Shaping a minibinder against a DUF1573 protein

The target is a DUF1573 domain-containing protein from Bacteroidota, possibly just one domain of it.

Target sequence: MFLAAMTIQAQDKPATPHDSIVFAATTHDYGTIVQASDGSCVFAFTNKGKAPIVLNDVKASCGCTVPEWTRTPVAPGEKGSIKVTYNTNNIGAFTKSITVNSNAVNSPLVLIIKGTVTAKQ

The starting binder has 88 residues: DDEEEYAIAQMIAIMEQLEDILKDIDKDDDQNDQDDQQDQNRQQREETRETLREIRRLLRQYYRKYPRYFRRNPRLYRRFLRLERLLD

A model of the two together, with the target as the first chain:
Amino acid sequence: MFLAAMTIQAQDKPATPHDSIVFAATTHDYGTIVQASDGSCVFAFTNKGKAPIVLNDVKASCGCTVPEWTRTPVAPGEKGSIKVTYNTNNIGAFTKSITVNSNAVNSPLVLIIKGTVTAKQ
Amino acid sequence: DDEEEYAIAQMIAIMEQLEDILKDIDKDDDQNDQDDQQDQNRQQREETRETLREIRRLLRQYYRKYPRYFRRNPRLYRRFLRLERLLD
Repeated sequence: MFLAAMTIQAQDKPATPHDSIVFAATTHDYGTIVQASDGSCVFAFTNKGKAPIVLNDVKASCGCTVPEWTRTPVAPGEKGSIKVTYNTNNIGAFTKSITVNSNAVNSPLVLIIKGTVTAKQ
Repeated sequence: DDEEEYAIAQMIAIMEQLEDILKDIDKDDDQNDQDDQQDQNRQQREETRETLREIRRLLRQYYRKYPRYFRRNPRLYRRFLRLERLLD
């Protein structure tokens, strides 16, 4: 009696393909760096889902942070990246967010960059 | 539901990111109260508040999309409310 009902209920909710974007790290800490030094870093990700992932938009919390990202679809099991460049002429401790919008099920996603810029001498 | 599970895990990750930023701010404020870089510290504090508001906006989107999950998880909901109070 129960075997037939359980089989039917397993078919009630067909799995939709779900996309999953997985970053190796979601925070980059520059530590202490000197003004005007190289402020770039790379956030690498893997498509752990079953369908291609497209990054629809990547937006930083301020204009002082410029993202560049993989613009082509990333196939299942393949890798992509987001390069982030912080303007290190801004002295002081900083924390900035990068919002990643994609067709992945875990979107939107937040990346963080942080550090402290000291004055050039 | 797989989609809900992934979304809730991402929301928890965003809460952790907010908590980490808030911890860092407390450390920096204590060390920099008497710093002679007053204008630059003010600018960075304002920009960090902007960062916190953007992350909170995203956290609120997740909360609005999955309100039933919070009813089932009162510890998660209290964590969310604590962050809301700390950010305003």

The site spans the target's strands around Thr95 to Thr99 and Leu109 to Lys114, plus neighboring loops. The binder's first two helices lie against it. Nothing here is measured: structures and outcomes alike come from prediction. Each variant is compared with the baseline, the best design so far.

Is E3K with Y6H predicted to be better, worse or a tie? In the first helix, Glu3 touches the target's Val105, and Tyr6 its His18 and Val105. Better, and this becomes the baseline. Lys3 has no steady partner, His6 meets the target's Pro17 and Val105, and binder Ile55 loses target Val110. These contacts don't explain the gain.

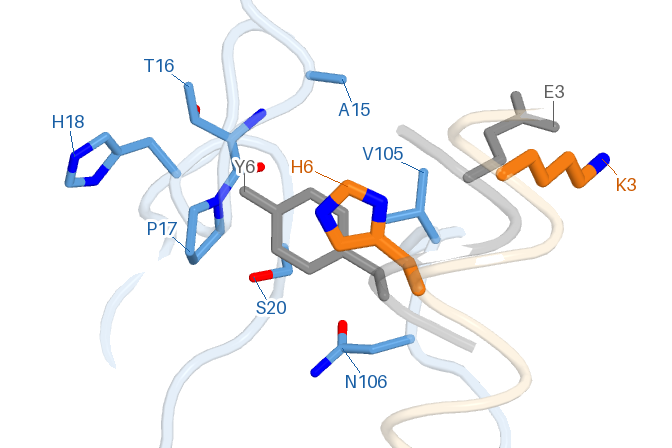
Y6H and E3K near target Pro17, His18 and Val105, with old side chains gray, new ones orange and target residues blue. In every panel, a dashed line is a polar contact in that particular model; the text follows the consensus of the predictions, so the two can differ.

Do I21F, T51Q and I55V leave predicted affinity intact? Ile21 rests on target Thr95. In the second helix, Thr51 hydrogen-bonds to target Ser61 and the Thr95 backbone while touching Lys96 and Ser97, and Ile55 also meets Ser97. No, it drops sharply, with no reliable pose. Glutamine may be too long for threonine's bonds.

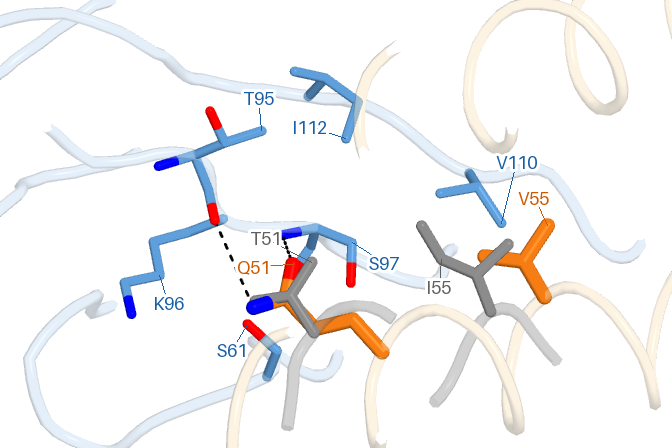
T51Q and I55V near target Ser61, Thr95 and Ser97.

Do H6A, T48V and Y62H tighten or loosen the modelled complex? His6 touches target Pro17 and Val105, Thr48 grazes Thr95, and Tyr62 lies on Pro108, hydrogen-bonding to its backbone. They loosen it greatly, leaving placement uncertain. Histidine may fall short of tyrosine's reach.

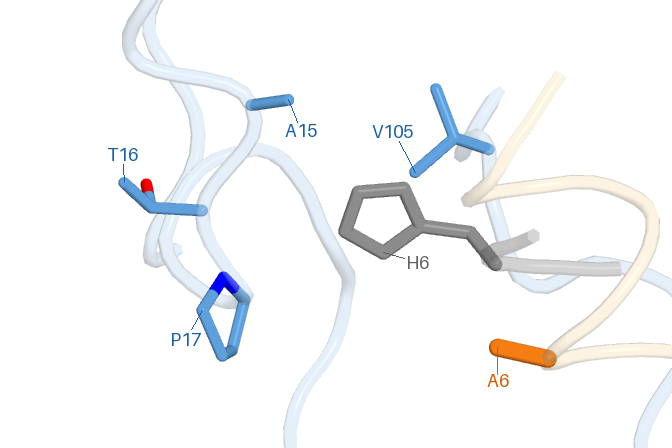
H6A near target Pro17 and Val105, overlaid on the baseline pose.

How does the model rate D2A, E47D and Y62H? Asp2 has no steady contact, Glu47 forms a salt bridge with target Lys96, and Tyr62 holds Pro108. Far worse, with no trustworthy pose. Shortening two bonding side chains could cost both links.

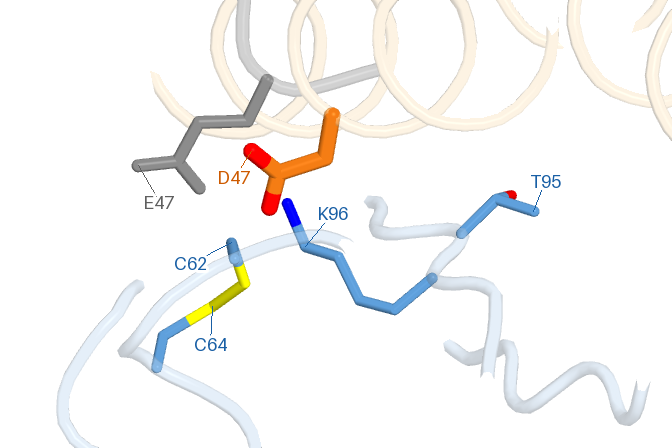
E47D near target Lys96, overlaid on the baseline pose.

Does predicted affinity survive I21M, D28E and T51A? Ile21 and Thr51 both meet target Thr95, while Asp28 brushes Ala93. No, it falls steeply, and the binder finds no clear position. Alanine lacks threonine's hydroxyl, one possible cause.

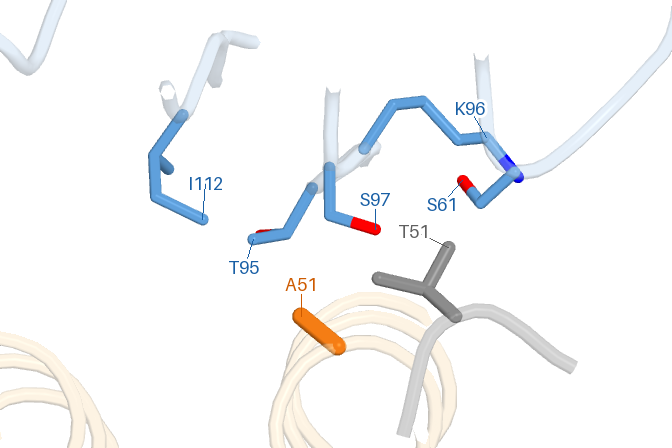
T51A near target Ser61, Thr95 and Lys96.

Is the modelled complex tighter or looser with H6L, D28Y and Q40L? His6 sits by target Pro17 and Val105, while Asp28 and Gln40 only skim Ala93 and Ile91. Neither; it is about the same, and the baseline stays. Leu6 adds target Ser20, Tyr28 settles on Ala93 and Leu40 on Ile91. Extra packing at these edges apparently buys little.

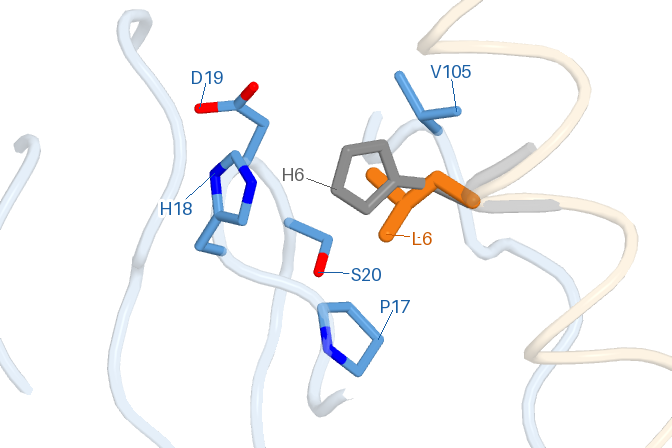
H6L near target Pro17, Ser20 and Val105, with the old binder overlaid on the new pose.

Where do I21M and E47D rank in the prediction? Ile21 contacts target Thr95, and Glu47 pairs with Lys96. Far below the baseline, without a dependable pose. Aspartate keeps the charge but may not reach, and flexible methionine may fit less well than branched isoleucine.

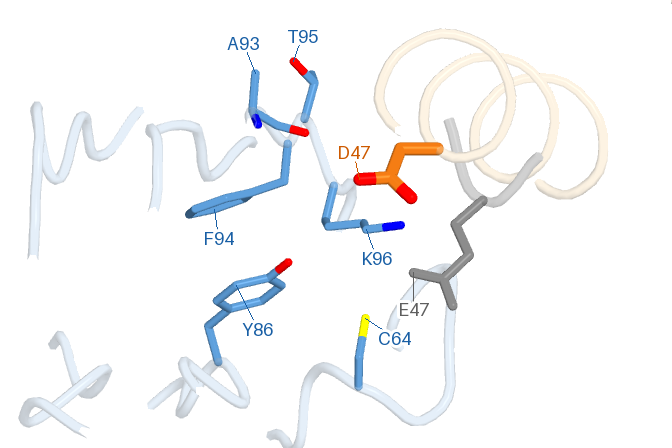
E47D near target Thr95 and Lys96.

Is computed affinity preserved with K3E and T51V? Lys3 has no steady partner, while Thr51 bonds to target Ser61 and Thr95. No, it drops heavily. In a different pose, Glu3 touches target Ser20 and Val51 keeps only Ser97. Valine has threonine's shape without its hydroxyl, so lost hydrogen bonds are a plausible cause.

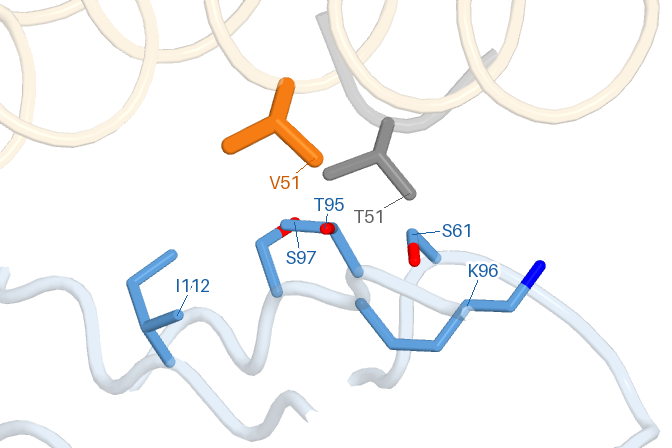
T51V near target Ser61, Thr95 and Ser97.

Do D2L, A7V and I14E tighten or loosen the predicted fit? Asp2 is unengaged, Ala7 grazes target Val105, and Ile14 presses on Val110. They loosen it greatly, and no convincing pose emerges. A charge against hydrophobic Val110 is probably costly.

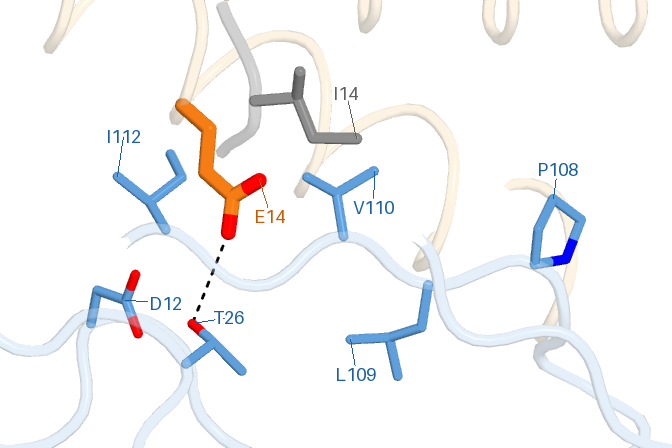
I14E near target Leu109, Val110 and Ile112.

Does the model call I21M with T51V better, worse or a tie? Ile21 leans on target Thr95, and Thr51 bonds to its backbone and Ser61. Much worse. The pose shifts: Met21 meets target Lys114, and Val51 touches Thr95, Lys96 and Ser97 without hydrogen bonds. Binder Gln44 gains a bond to the target's Phe94 backbone, but Gln17 loses its own to Val110. Packing alone seems a poor substitute at position 51.

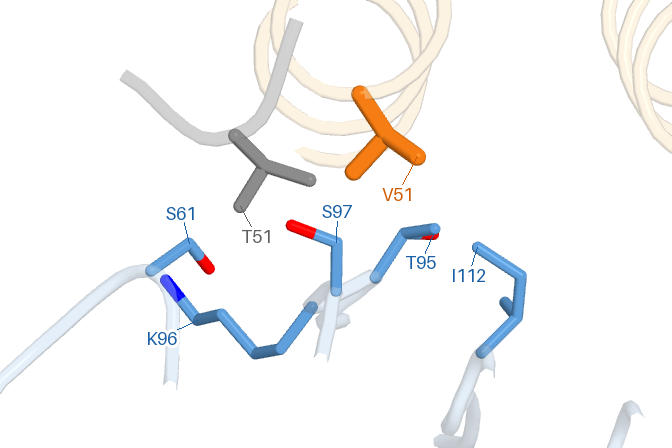
T51V near target Thr95, Lys96 and Ser97.

Does predicted affinity hold with D2F, A7L and Y62H? Asp2 lacks a partner, Ala7 skims target Val105, and Tyr62 bonds to Pro108. No, it plunges, and the pose is unresolved. Y62H recurs in heavy losses, though never alone.

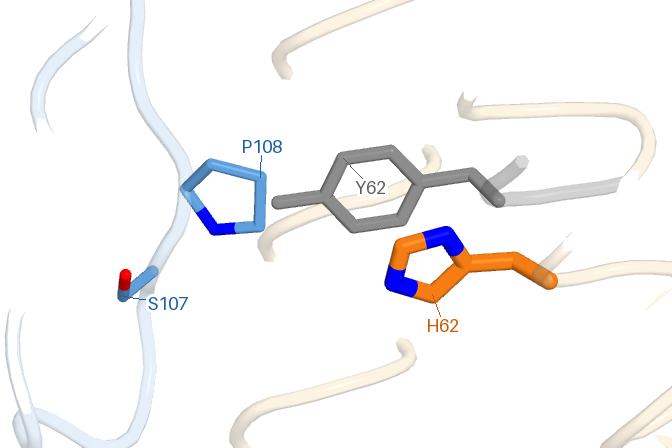
Y62H near target Ser107 and Pro108, overlaid on the baseline pose.

Which way do E47D, T51V and L58D move the modelled complex? Glu47 pairs with target Lys96, Thr51 bonds to Ser61 and Thr95, and Leu58 covers Thr99 and Pro108. It becomes far looser, with no settled placement. Each change could undermine a contact along the second helix.

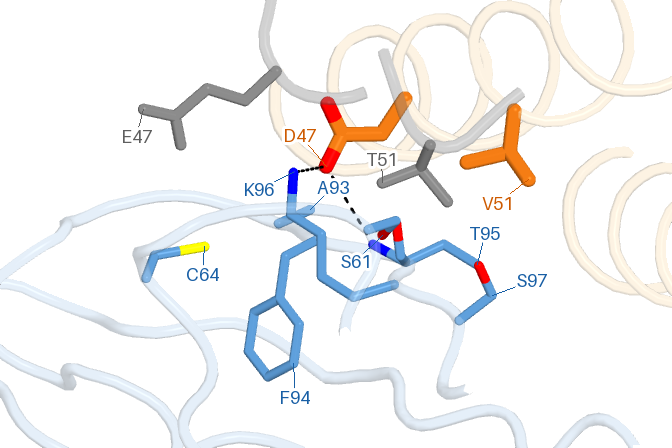
T51V and E47D near target Ser61, Thr95 and Lys96.

What is the predicted verdict on D2M, Q10W and E50R? Asp2 and Glu50 have no steady contacts, while Gln10 hydrogen-bonds to target Asn106 and touches Leu109. Far worse, with no credible pose. Tryptophan may be too bulky for that spot.

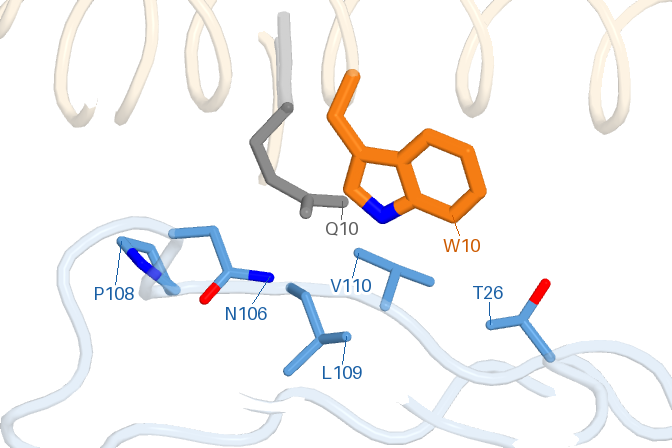
Q10W near target Asn106 and Leu109, overlaid on the baseline pose.

Do D2L, Q40M and E47K keep computed affinity intact? Asp2 is free, Gln40 brushes target Ile91, and Glu47 bridges to Lys96. No, it falls sharply, and placement is unreliable. Lysine facing lysine likely turns attraction into repulsion.

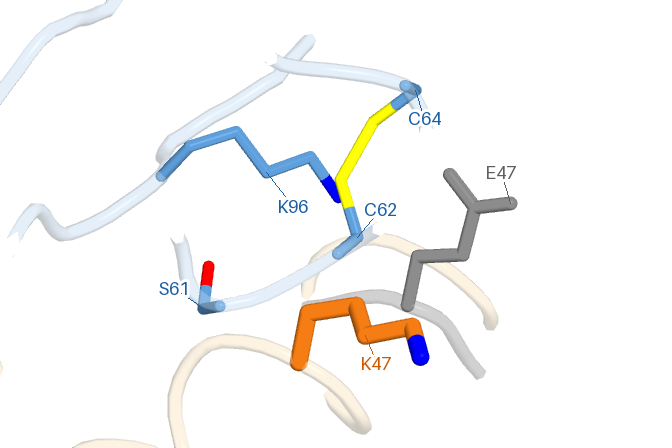
E47K near target Ser61 and Lys96.

Do Q61M and L86R tighten or loosen the predicted complex? Neither Gln61 in the binder's second helix nor Leu86 in its fourth steadily touches the target. They loosen it considerably. Met61 reaches target Pro108, Arg86 stays unengaged, and binder Gln10 loses its packing against target Asn106. The contacts don't account for so large a loss.

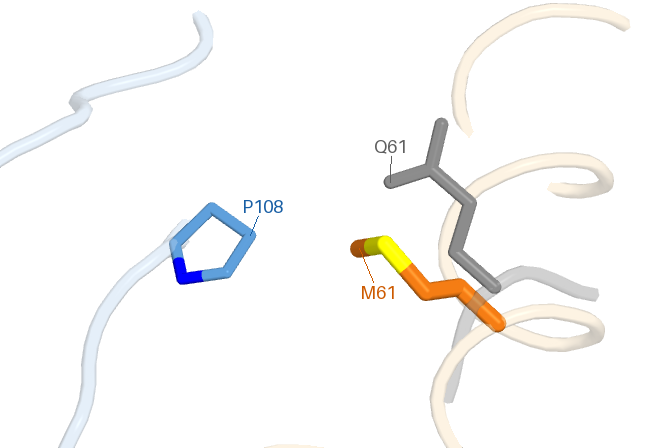
Q61M near target Pro108.

How do Q44E and L58E score in the model? Gln44 hydrogen-bonds to target Tyr86, and Leu58 lies over Thr99 and Pro108. Far worse, with no firm pose. As with aspartate earlier, an acid at 58 probably suits this largely nonpolar patch poorly.

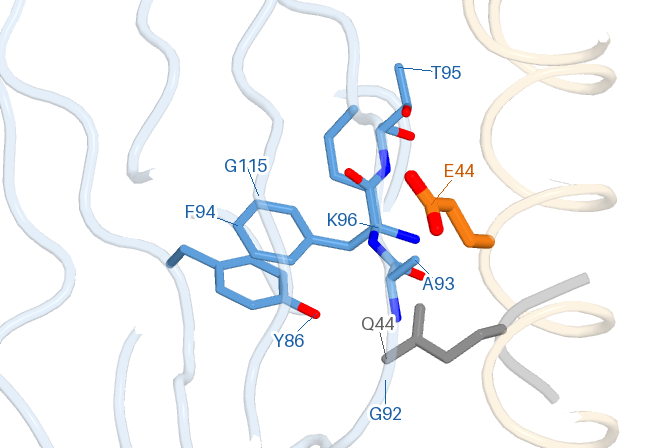
Q44E near target Tyr86, Gly92 and Ala93, overlaid on the baseline pose.

Do H6A, L58V and Y66F leave predicted affinity intact? His6 touches target Pro17 and Val105, Leu58 meets Thr99 and Pro108, and Tyr66, in a loop, has no steady contact. It actually increases, and all three are kept. Ala6 only grazes the target and Phe66 stays unengaged, but Val58 adds target Val110. Binder Lys3, Ile55 and Tyr62 gain target His18, Val110 and Ser107, respectively. Smaller side chains may let the helices sit closer, though no single change can be credited.

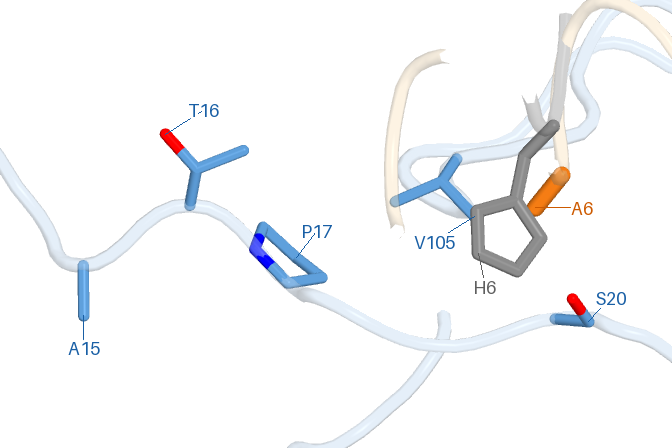
H6A near target Pro17, Ser20 and Val105.

That variant is the best overall. It carries E3K, Y6A, L58V and Y66F, has a confidently modelled interface, and is predicted to be far better than the start.

Final sequence: DDKEEAAIAQMIAIMEQLEDILKDIDKDDDQNDQDDQQDQNRQQREETRETLREIRRVLRQYYRKFPRYFRRNPRLYRRFLRLERLLD

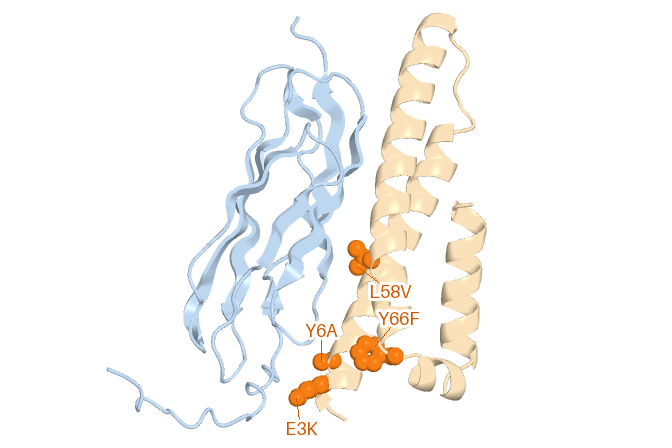
The final complex, target pale blue and binder pale orange, with side chains that differ from the start as orange spheres.

The predictions favor a hydrophobic core: binder Ile14, Ile55 and Val58 around target Val110, with Ile21 on Thr95. Around it they favor polar side chains of the proper reach. Binder Thr51 bonds to target Ser61 and Thr95, Tyr62 to the backbone from Asn106 to Pro108, Gln10 to Asn106, and Gln17 to the Val110 backbone. Binder Glu47 and Asp24 pair with target Lys96 and Lys114. Positions 6, 28 and 40 look more forgiving.

The predictions disfavor acids at 14 or 58, tryptophan at 10, histidine at 62, a shorter or positive side chain at 47, and replacing Ile21 or Thr51. Since changes always came in groups, these are patterns across variants, with no single residue's effect isolated.